Researcher: The target is a UPF0033 domain-containing protein from Catenovulum: MEIDQFIDAVGLACPMPILKFKQNTKTLATGSIVKVTTSDPDSVNDFNAYSKHKGYRIIDRSVGSNLFEFIIQI

The starting nanobody, numbered sequentially, is: EVQLLESGGGLVQAGDSLRLSCAASGRTFDILVMGWFRQAPGKEREFVAAITVATGSTYYADSVKGRFTISRDNAKNTVYLQMNSLKPEDTAIYYCAAIGADGDKDGDLEAQFDYWGQGTQVTVSS

Computed backbone of the complex, before any changes:
């Protein structure tokens, strides 16, 4: 699986990770694969809710102590 | 479209508390973030606080942390700004604003806000 864009949102407090994701994905083609890294645990719920609203598919999710990764197809 | 209507502004004394309300109407299902900005006379408008509507995550400007609390009532499509320990420096027009999940605005945080209320005046006298 090839990642079309990486978004680093580590160190950002919610809602900033989801806003950075929204801004950085505006120009990507439908179907693009985006990997997002965050450190705020609230981002898990934010990305779940946003992806559901937009109809994006969360392909994979990785949850560590202070590191969260999402692979999302837009 | 989304329409935003602020209420609760007024004249108070330093040290007082005040609660602002912002009611959203229209395509409220599209709202991702709601927040507050303020503009004092002769100054640029500045960010105050924001809340993610779906999850309740909050974010504050450093100048108001510990004194102001943003909260929401999703059943009423309303957000609140509880302002405690008010200072004369908090005197401003307070604007409710919202980011739509389907919005395409770009730039810094303020530039991303799609919808704006007309503002409510808060005056803090010493």
């Amino acid at each position: 699986m090839e990642i079309d864009q990486f978004i680093d949102a580590v160190g950002l407090a919610c809602p900033m990770p989801i806003l950075k994701f929204k801004q950085n994905t505006k120009t990507l083609a439908t179907g693009s694969i985006v990997k997002v890294t965050t450190s705020d645990p609230d981002s898990v719920n934010d990305f779940n809710a946003y992806s559901k609203h937009k109809g994006y598919r969360i392909i994979d999710r990785s949850v560590g102590s202070n590191l969260f990764e999402f692979i999302i197809q837009i | 479209e989304v329409q935003l209507l602020e209420s609760g502004g007024g004249l108070v004394q330093a040290g007082d508390s005040l609660r602002l309300s912002c009611a959203a109407s229209g395509r409220t299902f599209d709202i991702l973030v709601m927040g507050w900005f303020r503009q004092a006379p002769g100054k640029e408008r500045e960010f105050v606080a924001a809340i993610t509507v779906a999850t309740g995550s909050t974010y504050y400007a450093d100048s108001v942390k510990g004194r102001f609390t943003i909260s929401r009532d999703n059943a009423k499509n309303t957000v609140y700004l509880q302002m405690n320990s008010l200072k004369p420096e908090d005197t401003a027009i307070y604007y409710c604003a919202a980011i739509g999940a389907d919005g395409d605005k770009d730039g810094d945080l303020e530039a991303q806000f799609d919808y704006w209320g007309q503002g409510t005046q808060v005056t803090v006298s010493s």

Modeller: Every structure and binding outcome here is computed, and none is measured.

Researcher: Can the Asp102→Trp + Gln112→Glu variant out-bind the starting nanobody?

Modeller: No, it is predicted to fall far short. In the binder's CDR3, Asp102 forms a salt bridge with target Lys54, which tryptophan cannot do, while Gln112 only grazes target Leu19 and Gln23. The variant has no reliable pose, so its contacts are unknown.

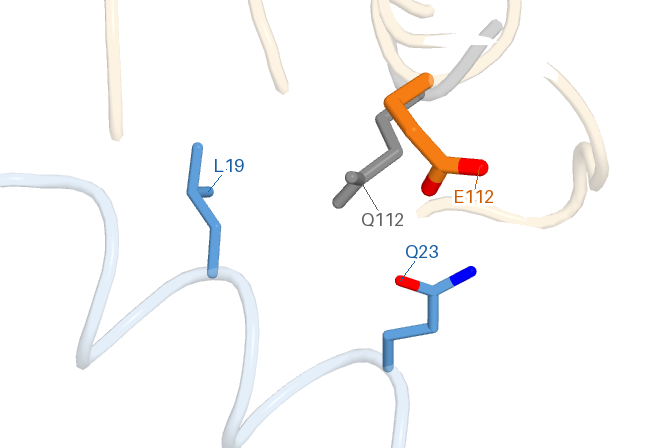
Gln112→Glu overlaid on the starting pose near Leu19 and Gln23, with the old side chain gray, the new one orange and target residues blue. The close-ups each come from a single predicted structure, whose polar contacts are dashed; the text follows the consensus of the predictions, so the two can differ.

Researcher: Suppose I say Gly100→Tyr + Ala101→Phe would impair recognition of the target. True?

Modeller: Not true; predicted recognition improves, and this becomes the current lead. CDR3's Ala101 rests against target His53, whereas phenylalanine reaches both His53 and Tyr50. A ring beside two aromatic side chains plausibly buries more surface. Position 100 only skims target Lys22, before and after.

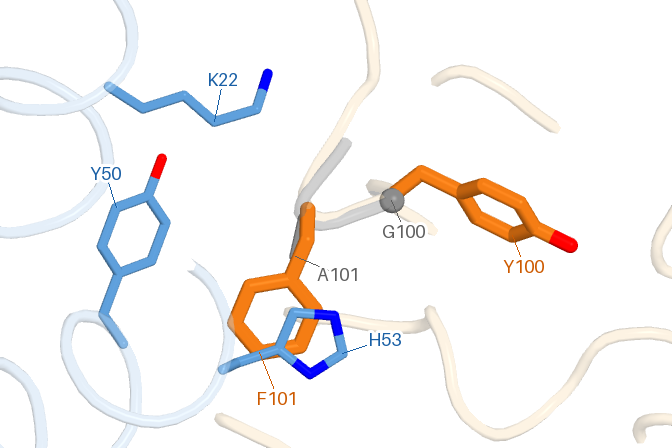
Gly100→Tyr + Ala101→Phe with target Lys22, Tyr50 and His53.

Researcher: Does Ala54→Pro + Gly103→Ala improve binding?

Modeller: No, predicted binding is worse. Position 54 in CDR2 still just brushes target Ala49, position 103 in CDR3 keeps its backbone hydrogen bond to target Lys22, and binder Ser57 gains contact with target Asp42. These contacts don't explain the decline, though both mutations restrict backbone freedom.

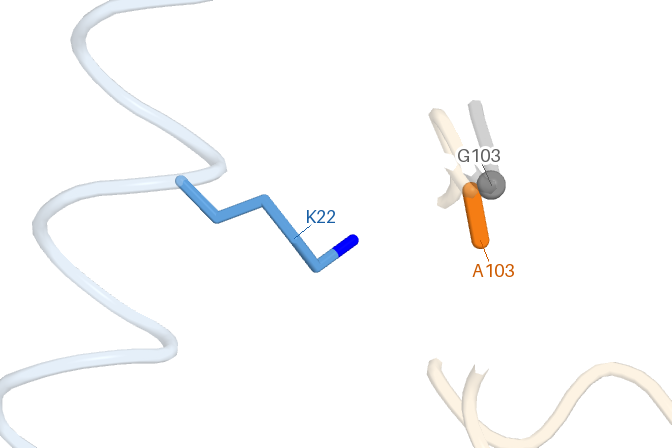
Gly103→Ala beside target Lys22.

Researcher: Can Thr52→Ile + Asp108→Pro out-bind the current lead?

Modeller: Yes, it is predicted to, and both mutations carry forward. CDR2's Thr52 hardly meets target Pro15 and Asp46, while isoleucine nestles against both and Cys14, probably suiting that largely nonpolar loop. Binder Ser57 and Tyr59 also reach Cys14, although Val33 leaves target Pro15. Position 108 has no lasting target contact either way, but proline could contribute by stiffening CDR3.

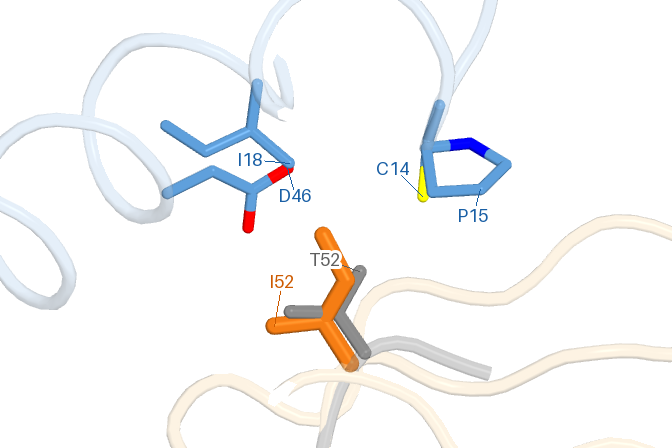
Thr52→Ile among target Cys14, Pro15, Ile18 and Asp46.

Researcher: Would it be true to say Asp102→Ala + Gly103→Tyr impairs recognition?

Modeller: True, predicted recognition suffers badly, and no dependable pose emerges. In the current lead, Asp102 only lightly touches target Lys22 and Lys54, and Gly103's backbone bonds to Lys22. Removing a negative charge near lysines could hurt, as could forcing a ring into this stretch of CDR3.

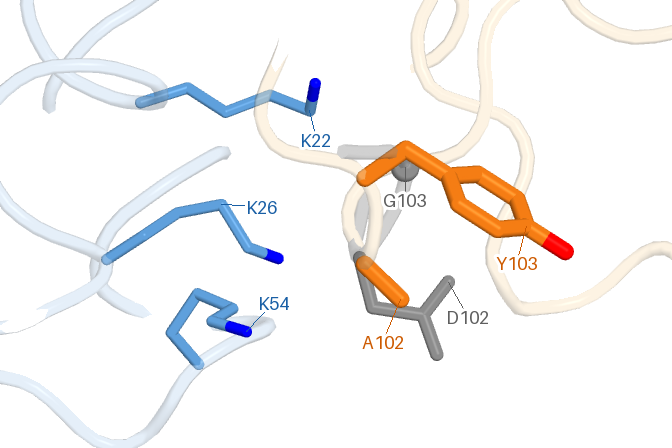
Asp102→Ala + Gly103→Tyr overlaid on the current lead's pose near target Lys22, Lys26 and Lys54.

Researcher: Does Gly103→Gln + Lys105→Arg improve binding?

Modeller: No, modelled binding is much worse. Gln103 retains the backbone bond to target Lys22, Arg105 remains marginal beside target Gln23, and binder Asp104 even gains a salt bridge with target Lys26. The contacts don't account for the loss; perhaps the loop needs glycine's flexibility.

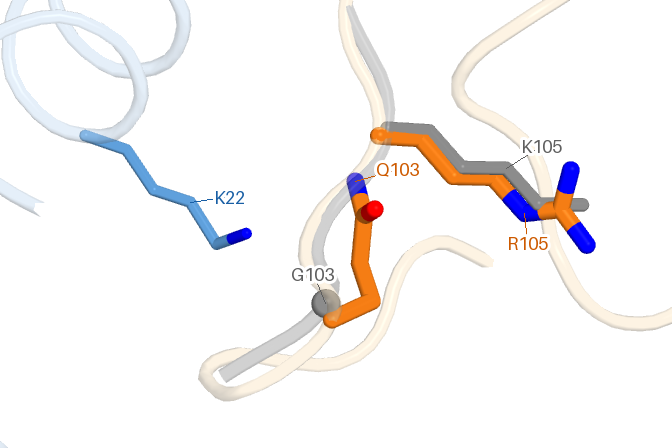
Gly103→Gln + Lys105→Arg near target Lys22.

Researcher: Can Tyr59→Trp + Ile99→Glu beat the current lead?

Modeller: No, it is predicted to trail far behind, without a trustworthy pose. CDR2's Tyr59 lies along target Ala13, Cys14 and Pro15, and CDR3's Ile99 meets target Leu19. Tryptophan may crowd the first site, and glutamate would put a charge against the hydrophobic second.

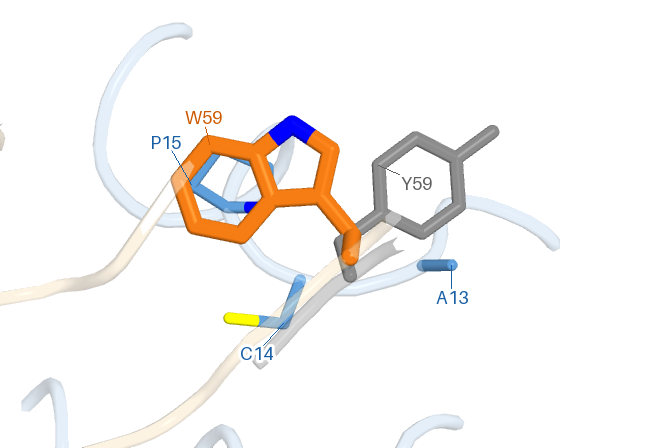
Tyr59→Trp beside target Ala13, Cys14 and Pro15.

Researcher: Ile52→Asn + Ser57→Phe would impair recognition. True?

Modeller: True, and the predicted loss is large. Asn52 hydrogen-bonds to target Asp46 but gives up isoleucine's packing against Cys14 and Pro15. Phe57 keeps contact with target Asp42, losing serine's Cys14 contact and its hydrogen bond to Asp46. Binder Thr55 loses its Asp46 bond too. One new bond to Asp46 apparently cannot replace this network.

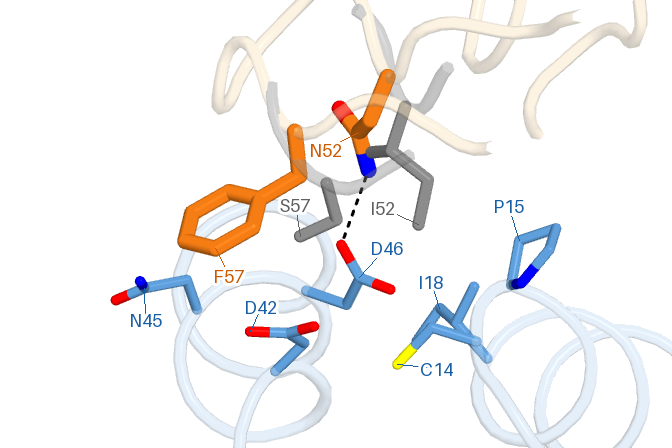
Ile52→Asn + Ser57→Phe with target Cys14, Pro15, Asp42 and Asp46.

Researcher: Does Thr55→Met + Asp106→Ser improve binding?

Modeller: No, computed binding is far weaker. CDR2's Thr55 sits against target Asn45 and Asp46, hydrogen-bonding to the latter. Methionine lacks the hydroxyl and lies against Asn45 and Ala49 instead. Binder Tyr59 picks up a bond to Asp46, but Ile52 loses Cys14 and Asp46, suggesting a disturbed CDR2 fit. Position 106 keeps touching target Gln23.

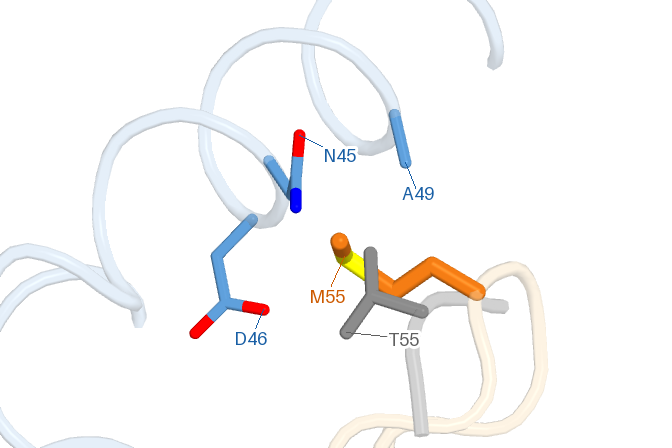
Thr55→Met with target Asn45, Asp46 and Ala49.

Researcher: Can Thr55→Tyr + Ile99→Phe out-bind the current lead?

Modeller: No, the prediction leaves it far short. Tyr55 still hydrogen-bonds to target Asp46, trading Asn45 for Ala49, and Phe99 still meets target Leu19. However, binder Ile52 loses Cys14 and Asp46, and Leu32 in CDR1 loses target Tyr50. The larger rings may push their neighbours off the surface, so keeping the hydrogen bond seems insufficient.

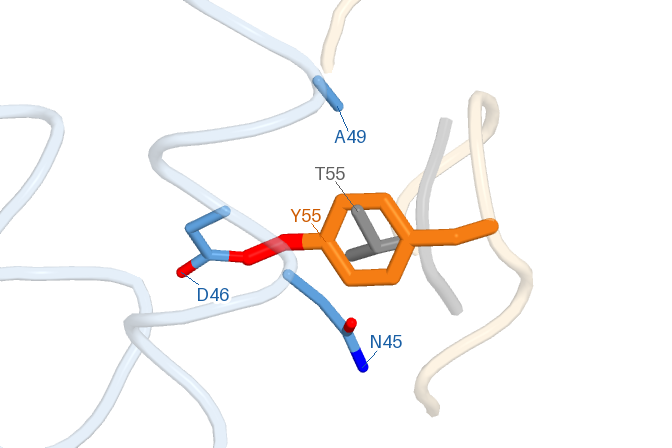
Thr55→Tyr with target Asn45, Asp46 and Ala49.

Researcher: Is it true that Ile99→Val + Gly103→Leu would impair recognition?

Modeller: True, predicted recognition drops sharply. Val99 keeps the contact with target Leu19, and Leu103 the backbone bond to target Lys22. Binder Tyr100 adds a backbone bond to Lys22, while Ser57 loses target Cys14. That hardly explains such a drop, though the result again fits a preference for glycine at 103.

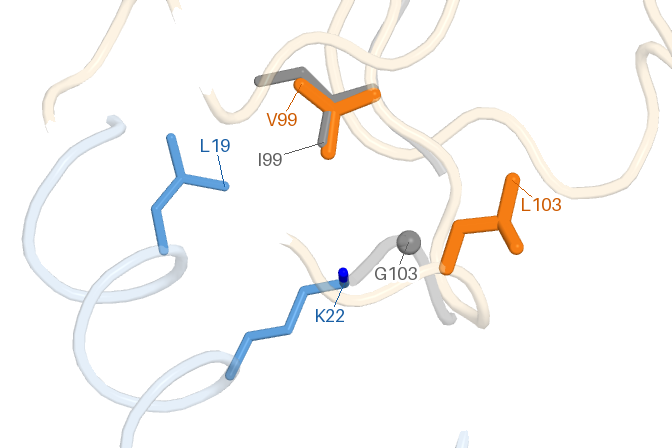
Ile99→Val + Gly103→Leu with target Leu19 and Lys22.

Researcher: Does Phe29→Tyr + Tyr59→Ser improve binding?

Modeller: Yes, predicted binding improves, making this the current lead. Position 29 in CDR1 keeps a ring against target His53. Ser59 gives up tyrosine's contacts with target Ala13 and Pro15, but stays against Cys14 and hydrogen-bonds to its backbone. Binder Val33 regains Pro15. A small polar side chain may let this loop sit closer, although neither mutation is tested alone.

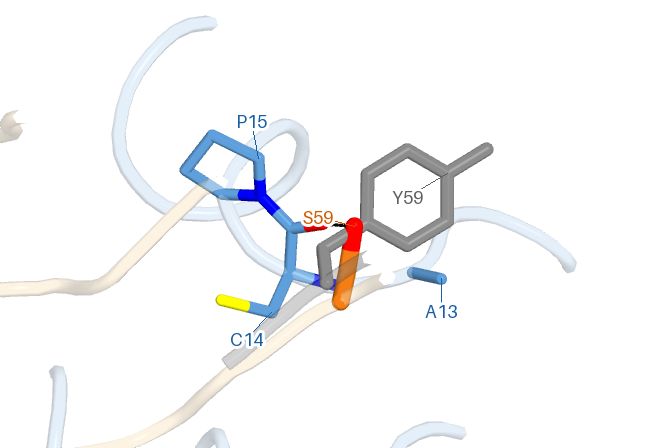
Tyr59→Ser beside target Ala13, Cys14 and Pro15.

Researcher: Can Leu32→Arg + Ile99→Gly outdo the current lead?

Modeller: No, it is predicted to fall far short, and its placement is uncertain. Binder Leu32 lies against target Ile18 and Tyr50, and Ile99 against Leu19. Arginine brings charge to one hydrophobic contact, and glycine removes the side chain from the other, so either could be responsible.

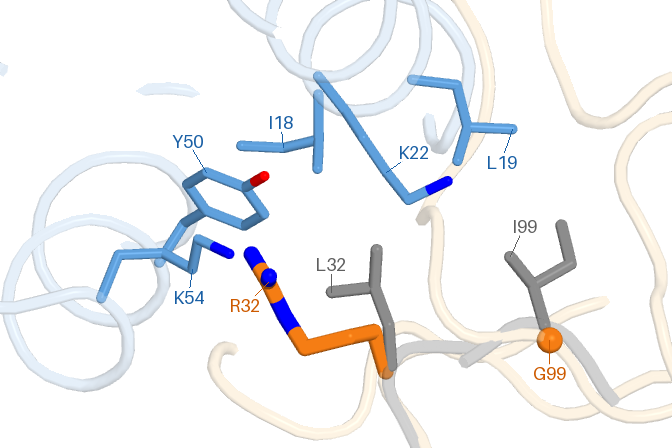
Leu32→Arg + Ile99→Gly overlaid on the current lead's pose near target Ile18, Leu19 and Tyr50.

Researcher: Phe101→Ala + Gln112→Arg would impair recognition. True?

Modeller: True, modelled recognition weakens. Where Phe101 presses against target Tyr50 and His53, alanine only skims them and Lys22. Arg112 keeps glutamine's contact with target Leu19 and adds a hydrogen bond to its backbone. The missing ring probably outweighs that bond, consistent with the earlier gain when Phe101 arrives.

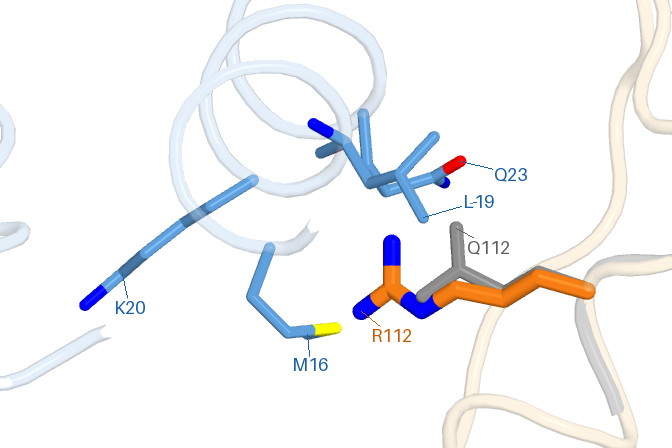
Gln112→Arg with target Met16, Leu19, Lys20 and Gln23.

Researcher: Does Leu32→Phe + Thr58→Ser improve binding?

Modeller: No, it is predicted to bind worse. Phe32 meets target Ile18 and Tyr50 just as leucine does, and position 58 in CDR2 stays at the fringe of target Cys14 and Asp42. The contacts offer no explanation, though a rigid ring might fit less comfortably.

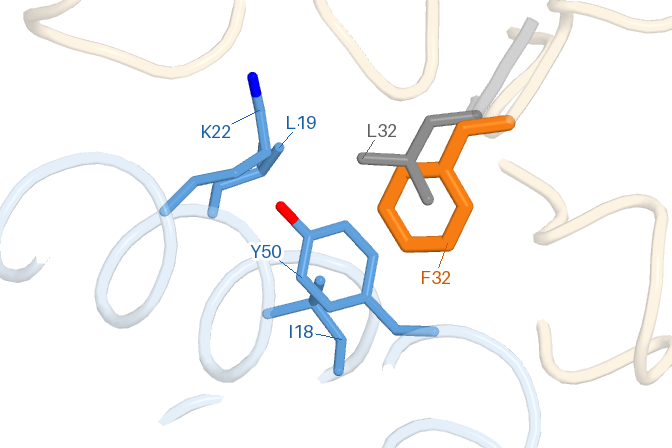
Leu32→Phe among target Ile18, Leu19, Lys22 and Tyr50.

Researcher: Can Thr55→Lys + Asp104→Ser out-bind the current lead?

Modeller: No, its predicted binding is much poorer. Despite its positive charge, Lys55 forms no salt bridge with target Asp46; it loses threonine's hydrogen bond and lies against Asn45 and Ala49. Ser104 keeps the backbone bond to target Lys26 but removes a complementary charge. Like methionine and tyrosine, lysine may simply be too large at 55.

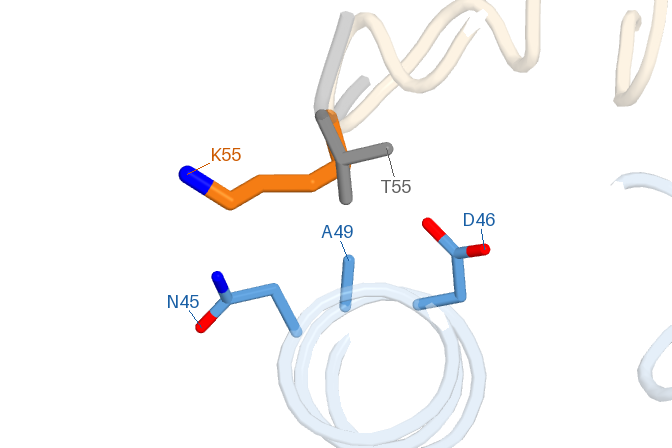
Thr55→Lys with target Asn45, Asp46 and Ala49.

Researcher: Suppose Asp104→Ala + Leu109→Val impairs recognition. Is that true?

Modeller: True, predicted recognition declines. CDR3's Leu109 spans target Pro15 and Met16, whereas the shorter valine reaches only Met16. Ala104 preserves the backbone bond to target Lys26, without aspartate's charge. Reduced packing and weaker electrostatic attraction are both plausible causes.

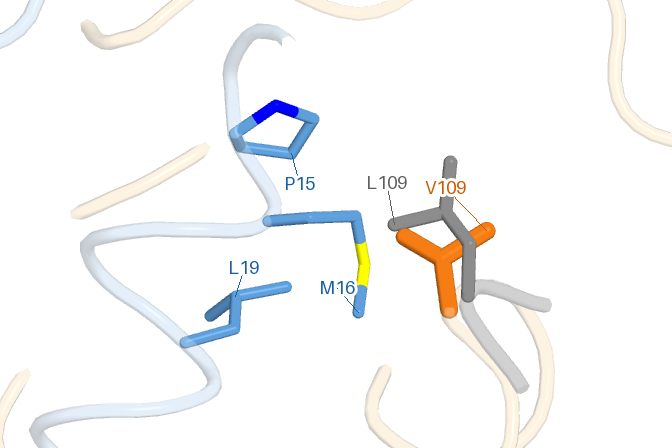
Leu109→Val with target Pro15, Met16 and Leu19.

Researcher: Does Tyr29→Asn + Tyr100→Phe improve binding?

Modeller: No, the prediction is roughly neutral, and the current lead stays. Asn29 only brushes target His53, where tyrosine packs, and Phe100 remains marginal beside target Lys22. Neither the ring at 29 nor the hydroxyl at 100 looks essential, unless their effects cancel.

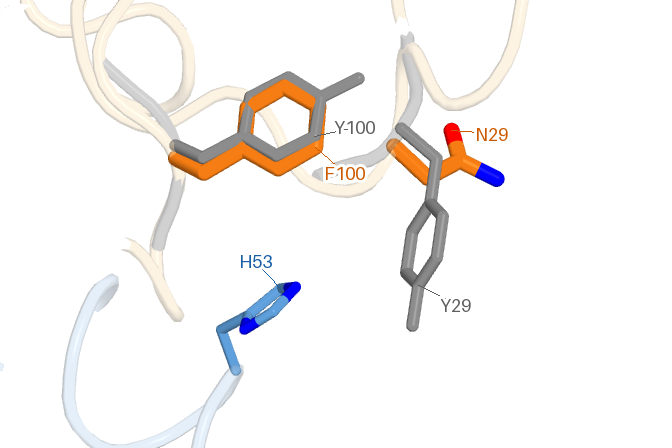
Tyr29→Asn + Tyr100→Phe near target His53.

Researcher: Which design is best overall?

Modeller: The one carrying Phe29→Tyr + Thr52→Ile + Tyr59→Ser + Gly100→Tyr + Ala101→Phe + Asp108→Pro. It is predicted to bind far better than the start, with a confidently modelled interface. Its sequence is: EVQLLESGGGLVQAGDSLRLSCAASGRTYDILVMGWFRQAPGKEREFVAAIIVATGSTSYADSVKGRFTISRDNAKNTVYLQMNSLKPEDTAIYYCAAIYFDGDKDGPLEAQFDYWGQGTQVTVSS

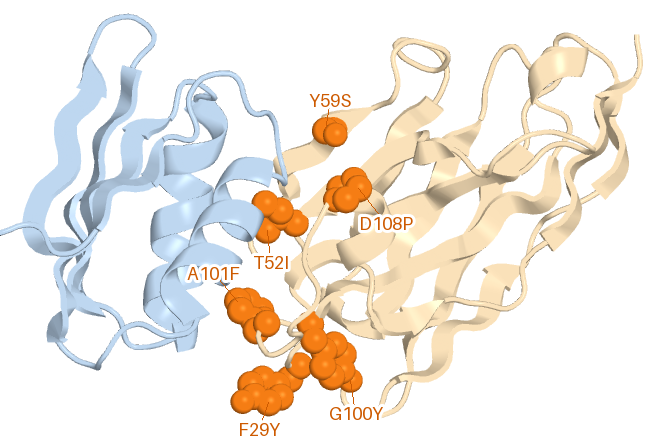
The final complex, with the target pale blue, the binder pale orange and side chains differing from the start as orange spheres.

Researcher: What does this target want from a binder?

Modeller: The predictions favor well-fitted hydrophobic side chains: binder Ile52 against target Cys14 and Pro15, Leu109 across Pro15 and Met16, Leu32 against Ile18 and Tyr50, Ile99 against Leu19, and aromatic Phe101 against Tyr50 and His53.

In CDR2 they favor small hydroxyl-bearing residues, with Thr55 and Ser57 bonding to target Asp46 and Ser59 to the backbone of Cys14. Along the target's Lys22, Gln23 and Lys26, the binder's backbone supplies the hydrogen bonds, and the preferred designs retain Gly103, with Asp102 and Asp104 on either side.

They disfavor charge at 32 or 99, bulk at 55 or 57, shortening at 99, 101 or 109, and any tested replacement of Gly103. Because the mutations come in pairs, each preference for a single position remains an inference.